The target is a Rickettsia protein containing a pili assembly chaperone N-terminal domain, and the sequence here may cover just one domain. The site of interest takes in its N-terminal tip, the strands near its C-terminus and neighbouring strand and loop residues.

Target sequence: MPVNIEISENNKIATMTVQNNDYTPKKFQLLLLKRVYENGTEEYKETTDLIATPVTFTLHGGKTQLIQLALKNTQNFSTRAKDYRIIVRELPCRVKIENNISSTVNLVVQHSIPITISR

The starting design, a 69-residue minibinder: DDIVTYFEVTFTHDDEEDSPKIEIEFDADEKDGTKSKIPTLKVGNDKLTVEITQTLKDGKLSFKTKIIN

Here is the predicted structure of the unmutated complex.
Amino acid sequence: MPVNIEISENNKIATMTVQNNDYTPKKFQLLLLKRVYENGTEEYKETTDLIATPVTFTLHGGKTQLIQLALKNTQNFSTRAKDYRIIVRELPCRVKIENNISSTVNLVVQHSIPITISR
Amino acid sequence: DDIVTYFEVTFTHDDEEDSPKIEIEFDADEKDGTKSKIPTLKVGNDKLTVEITQTLKDGKLSFKTKIIN
């Protein structure tokens, strides 16, 4: 069974959770995107059709954050498949290179999760 | 319908930055937990391997990021 985040006109609020399975604290930023077609190409751009609460948070190891997703703009939203996505962006984590103490790597991990809006 | 995971890696060494991106997709209707191991990335003279374990089940995203250098 596919795992989907679903929002409808009759149920305009959905929830999701994020769990940090690492031991170190992690900071997150959420971003909502809508698929648009411009100049004959498909792009994902930030949208206000949906809102996520909270949009930033810190998760200590093993902890879980509940996210509320709500349909905000009911006049121009799209119900086409794969039109909306939520980005769960883990903010940069600096990693020292083991054999080079003057070098660091900033690691940014993003998860792009589809959202379905139905009637 | 698949979850797409991106890595952005910025290597900071004195005065340069490289930002390689690796896109990983997995089918959300597979069994619990999908492990992805990124091939060794070469950033300057250094190597970086990242392993991500992801689970999306009943609206819950759980993940673990392991960095091997």
């Amino acid at each position: 069974m596919p795992v989907n985040i679903e929002i409808s006109e009759n149920n305009k609020i959905a929830t999701m959770t994020v769990q940090n399975n690492d031991y170190t604290p992690k900071k997150f930023q959420l971003l909502l995107l809508k698929r648009v077609y411009e100049n004959g190409t498909e792009e994902y751009k930030e949208t206000t059709d949906l809102i996520a609460t909270p949009v930033t948070f810190t998760l200590h190891g093993g902890k879980t954050q509940l996210i509320q997703l709500a349909l905000k703009n009911t006049q121009n939203f799209s119900t086409r498949a794969k039109d909306y996505r939520i980005i769960v962006r883990e903010l940069p984590c600096r990693v020292k290179i083991e054999n080079n103490i003057s070098s660091t790597v900033n690691l940014v991990v993003q998860h792009s999760i589809p959202i379905t809006i139905s009637r | 319908d698949d979850i797409v995971t991106y890595f952005e890696v910025t290597f900071t060494h004195d005065d340069e930055e490289d930002s390689p991106k690796i896109e990983i997709e997995f089918d959300a209707d597979e069994k619990d937990g999908t492990k992805s191991k990124i091939p060794t990335l070469k950033v300057g003279n250094d190597k970086l391997t990242v392993e991500i374990t992801q689970t999306l089940k009943d609206g819950k995203l759980s993940f673990k990021t392991k960095i091997i250098n």

All structures here are computer models, and every effect on binding is a prediction drawn from them rather than a measurement. Each variant is made from, and compared with, the best design so far, called the template.

What does Q54->D + L61->T do to the starting design? These residues lie in binder strands 5 and 6, and their contacts are unknown because the starting design cannot be placed reliably on the target.

The variant underperforms in silico and is set aside. It adds a negative charge and trades a hydrophobic side chain for a small polar one, but its placement is also uncertain, so no contact explains the decline.

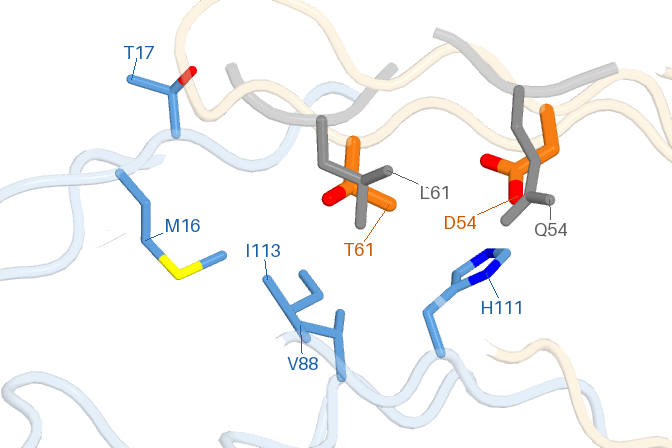
Binder mutations Q54->D + L61->T near target V88, H111 and I113, with old side chains gray, new ones orange and target residues blue. These views use one predicted model apiece and draw its polar contacts as dashes; only those that persist from model to model count as bonds in the text.

How does F11->L + L61->K fare? It replaces a ring in strand 1 with an aliphatic side chain and puts a positive charge in strand 6, at positions with no known partners.

Predicted affinity is about the same, and the template stays. No dependable binding mode emerges, so little can be inferred about either position.

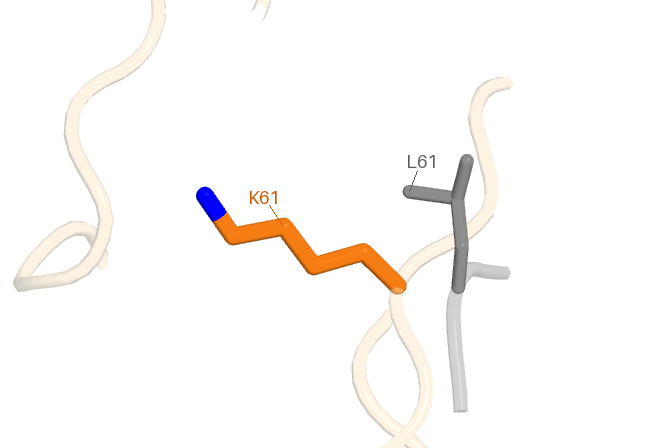
Binder mutation L61->K in an overlay, with no target residue near enough to draw.

Suppose F63->S removes the aromatic ring from a strand 6 residue whose contacts are likewise undefined. What follows?

The mutation is predicted to be harmful and is dropped. The complex remains unresolved, though the loss of a large hydrophobic side chain that suits a strand is a plausible cause.

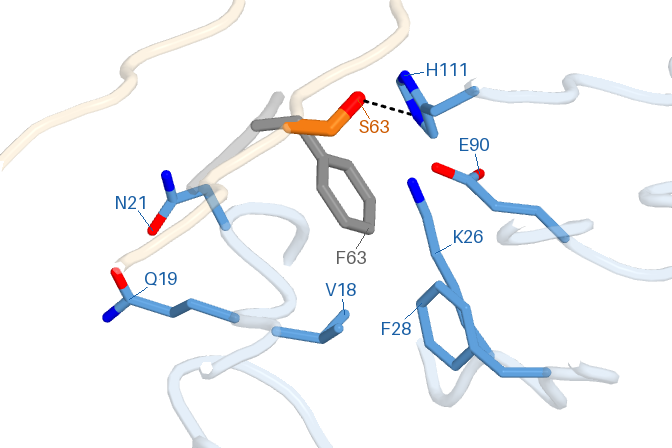
Binder mutation F63->S near target N21, K26, F28, E90 and H111.

What about D1->N + K60->V, which removes a negative charge from strand 1 and a positive one from strand 6? Neither old residue has an assignable contact.

The pair is predicted to be harmless but brings no gain, and it is not kept. Valine generally suits strands, yet the binder still finds no settled position.

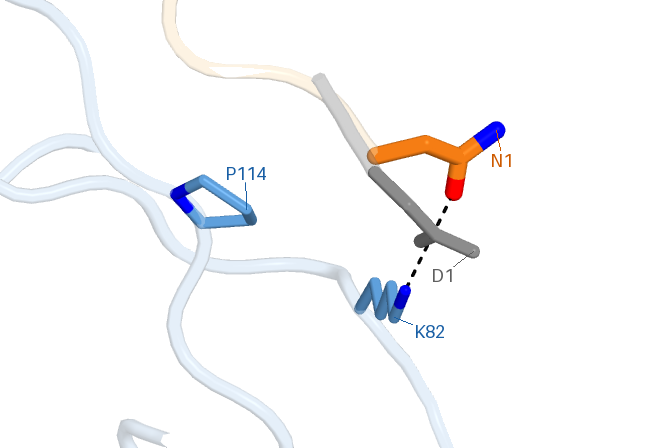
Binder mutation D1->N beside target K82 and P114.

How does D1->K + F63->L compare? Again without known contacts to go on, it reverses the first residue's charge and swaps the strand 6 ring for a smaller hydrophobic group.

It is inferior by the score, so the template is unchanged. Its docking is too uncertain to interpret. Both serine and leucine at 63 accompany a decline, which hints that the ring matters, although D1->K could contribute here.

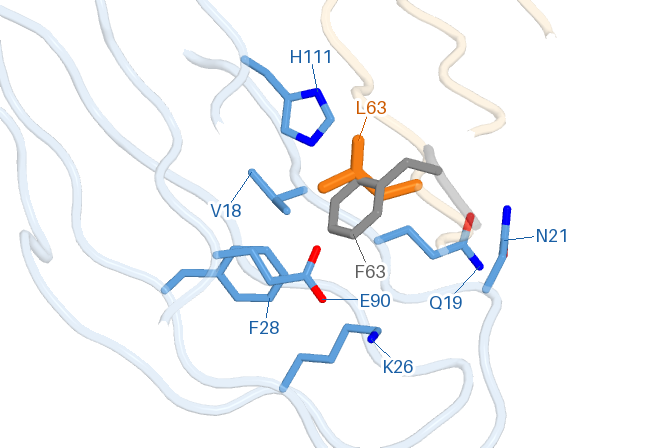
Binder mutation F63->L near target N21, K26, F28, E90 and H111.

What happens with F11->Y, which adds a hydroxyl to a strand 1 ring with no established partner?

The variant performs about as the template does in silico and is not adopted. With phenylalanine, leucine or tyrosine at 11, no trustworthy interface has appeared.

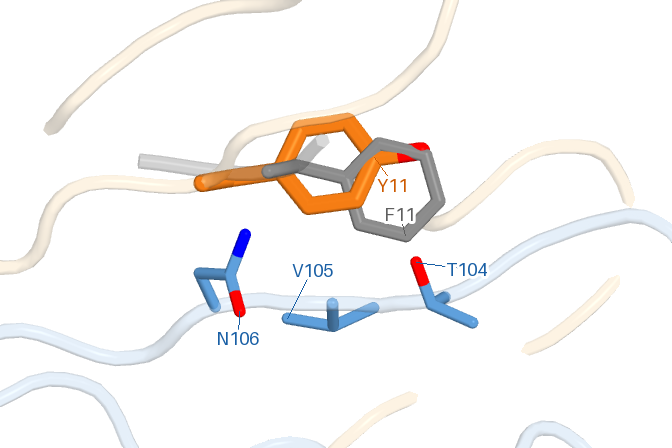
Binder mutation F11->Y in an overlay beside target T104, V105 and N106.

What is the effect of D2->N + K60->E? It neutralizes an acid in strand 1 and reverses a charge in strand 6, where neither old residue has defined contacts.

Predicted affinity increases, and this variant becomes the template. The binder now docks in a definite way: the backbone of N2 hydrogen-bonds to target R85, while E60 rests against target M1 and hydrogen-bonds to its backbone. Glutamate can accept a hydrogen bond, as the lysine and valine side chains cannot, and may suit the positive amino terminus of the modelled chain. The two mutations arrive together, so neither earns sole credit.

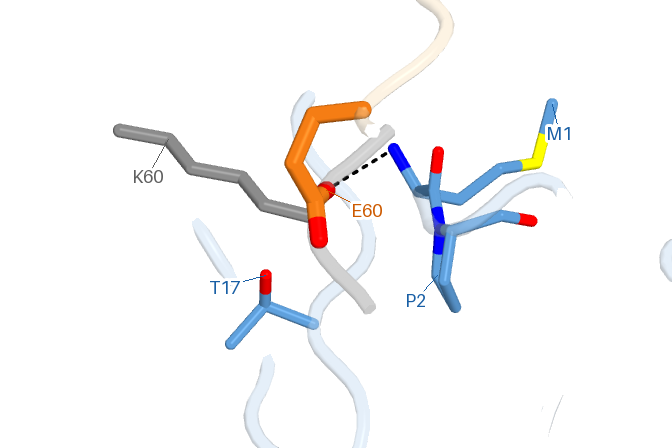
Binder mutation K60->E in an overlay beside target M1, P2 and T17.

In this template, binder F63 lies against target M1 and H111, and its backbone hydrogen-bonds to target N21. What does F63->Y do?

It is expected to enhance affinity and is carried forward. Y63 keeps those contacts, adds packing against target V109 and hydrogen-bonds to target E90. Elsewhere, binder I3 now meets target H111, and binder K64 meets target N21. Tyrosine probably fits because this patch is mixed, with surfaces for a ring to lie on and a carboxylate to receive the hydroxyl.

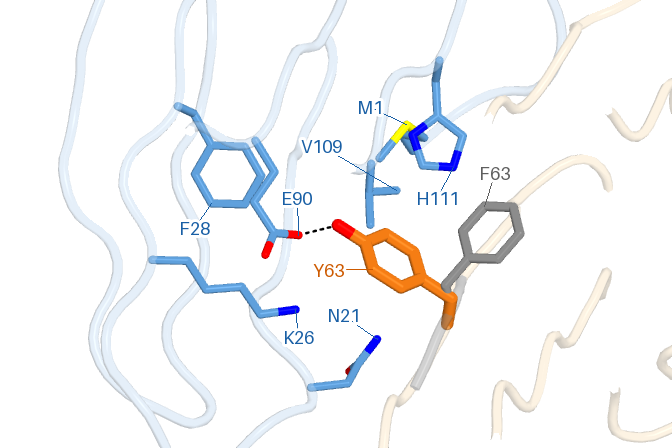
Binder mutation F63->Y among target M1, N21, E90, V109 and H111.

Binder E60 now touches target M1 and P2 and hydrogen-bonds to the M1 backbone. How does E60->Y fare?

Predicted affinity decreases sharply, and glutamate stays. The binder can no longer be placed reliably. This single mutation shows that position 60 matters in the models, probably because a bulky neutral ring cannot reproduce the carboxylate's hold on the target's N-terminus.

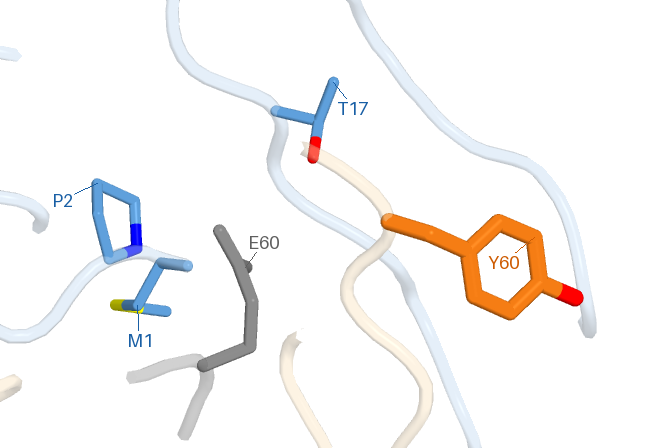
Binder mutation E60->Y in an overlay beside target M1, P2 and T17.

Next door, loop residue G59 makes a main-chain hydrogen bond with the backbone of target V3. What comes of G59->V?

The variant is far inferior by the score, loses its defined docking and is discarded. Glycine can adopt backbone angles that are costly for branched valine, so the loop may need it to present its backbone to V3.

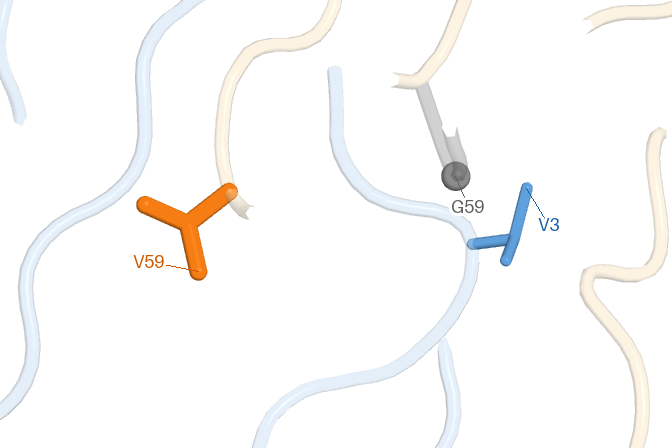
Binder mutation G59->V in an overlay beside target V3.

What should be expected of L56->M + L61->R? In strand 5, L56 only grazes target V3, while L61 in strand 6 pairs its backbone with that of target M1.

The pair is predicted to be very harmful and is rejected. No credible interface remains. Arginine may be unwelcome beside the target's positive amino terminus, but its effect cannot be separated from that of the methionine.

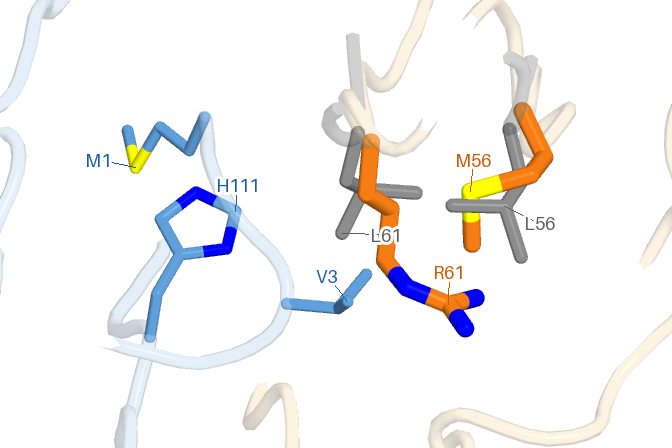
Binder mutations L56->M + L61->R near target M1, V3 and H111.

How does E60->I + Y63->M perform? E60 holds the target's N-terminus, and Y63 contacts target M1, N21, E90, V109 and H111.

It underperforms by a wide margin in silico, and the template stands. The new contacts cannot be determined. Isoleucine has no side-chain group for hydrogen bonding, and methionine lacks both ring and hydroxyl, so either or both could be responsible.

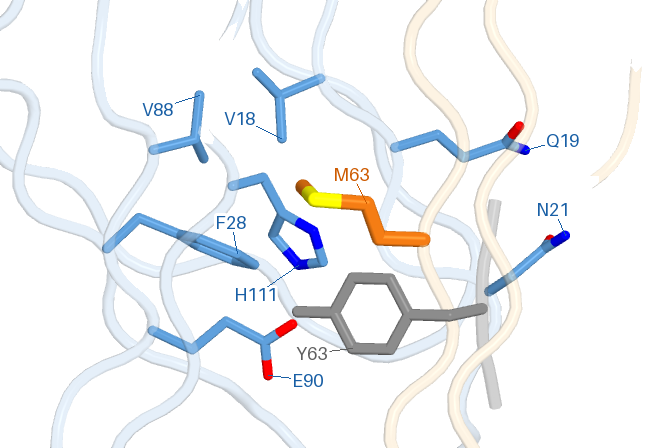
Binder mutation Y63->M near target N21, F28, E90 and H111.

And V4->S + E60->I? Binder V4, in strand 1, shares a backbone hydrogen bond with target S112, while E60 engages target M1 and P2.

This combination is expected to reduce affinity greatly and is not kept. The binding mode again becomes uncertain. Serine favors strands less than valine does and might loosen the pairing, but every replacement of E60 has accompanied a steep fall, making that the likelier cause.

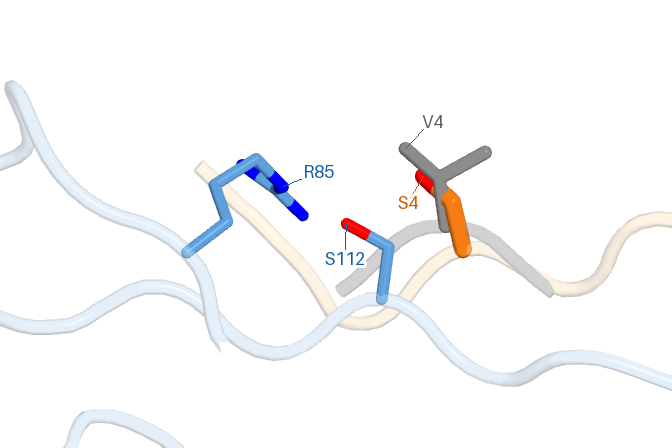
Binder mutation V4->S beside target R85 and S112.

Further along strand 1, E8 pairs backbone to backbone with target V108. What does E8->Y change?

Predicted affinity is essentially unchanged, so E8 stays. Tyrosine preserves the hydrogen bond and adds packing against target V108 and Q110. The position seems to contribute mainly through its backbone, and extra contact need not mean tighter predicted binding.

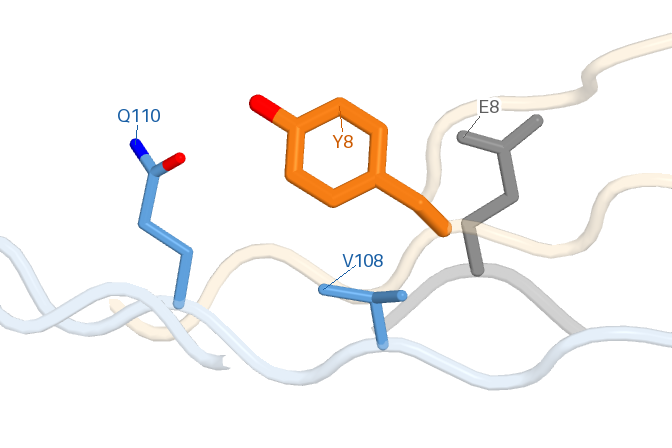
Binder mutation E8->Y beside target V108 and Q110.

In strand 6, K64 leans on target N21, and I67 on target V95 and V105. How does K64->R + I67->M compare?

It is about level by the score and is not taken up. R64 still meets N21, while M67 keeps V95 and exchanges V105 for target L107. Binder I3 loses its contact with target H111. Both mutations preserve the side chain's general character, which probably explains the tolerance.

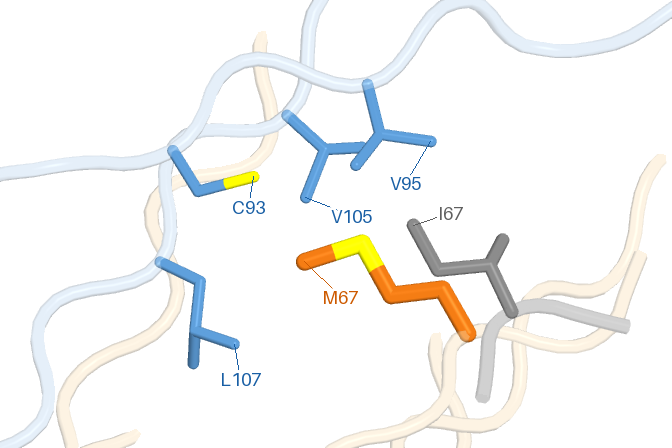
Binder mutation I67->M among target C93, V95, V105 and L107.

What results from A28->S + D46->E? Loop residue A28 just brushes target V3 and N4, and D46 in strand 5 has no lasting contact with the target.

Predicted affinity increases greatly, and the variant becomes the template. S28 makes no persistent contact, but E46 hydrogen-bonds to target N100, plausibly because its extra methylene lets the carboxylate reach that loop. Binder L56 now packs against target V3, and Y63 gains a hydrogen bond to target K26 while losing its backbone bond to N21. Binder I3 and F11 lose their packing against target H111 and V105, respectively. The gain may reflect this wider adjustment, and neither mutation is tested alone.

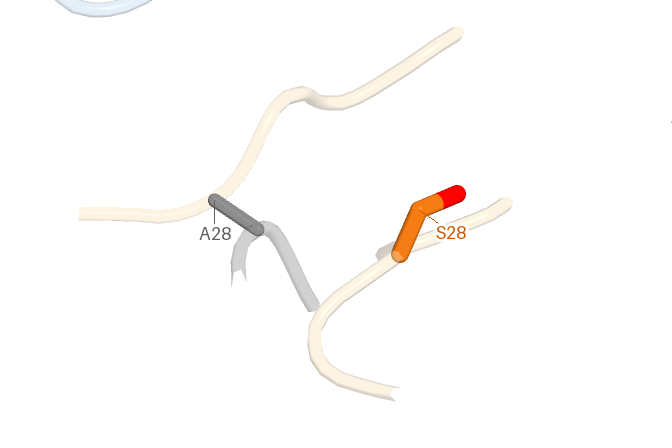
Binder mutation A28->S in an overlay, with no target residue near enough to draw.

The best design overall carries D2->N + A28->S + D46->E + K60->E + F63->Y. It far outperforms the starting design in silico and has a confidently modelled interface.

Its sequence: DNIVTYFEVTFTHDDEEDSPKIEIEFDSDEKDGTKSKIPTLKVGNEKLTVEITQTLKDGELSYKTKIIN

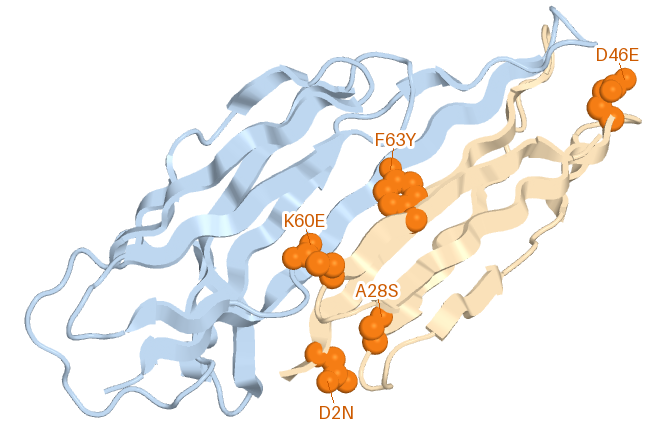
The whole final complex, with the target pale blue, the binder pale orange and side chains that differ from the start as orange spheres.

The predictions favor a binder that lays a strand along target S102 to S112, pairing through the backbones of binder positions 4, 6, 8, 10, 12 and 14. Hydrophobic side chains flank this pairing: binder I3 on target V3 and I113, F7 on V109, L48 on I97 and V105, L56 on V3, and I67 on V95 and V105. At the target's N-terminus, where the backbones of binder 59 and 61 also pair, the models prefer glycine at 59 and glutamate at 60. At 63 they favor tyrosine, whose ring packs against the target while its hydroxyl reaches target K26 and E90. Glutamate at 46, asparagine at 2 and serine at 28 belong to favored pairs, though their separate effects are unknown.

The changes to avoid, by these predictions, are valine at 59, aromatic or aliphatic replacements for E60 and loss of the ring at 63. L61 is safest left alone, as are V4 and L56, although that evidence comes only from paired mutations. A larger side chain at 8 and conservative swaps at 64 and 67 are tolerated but offer no predicted gain.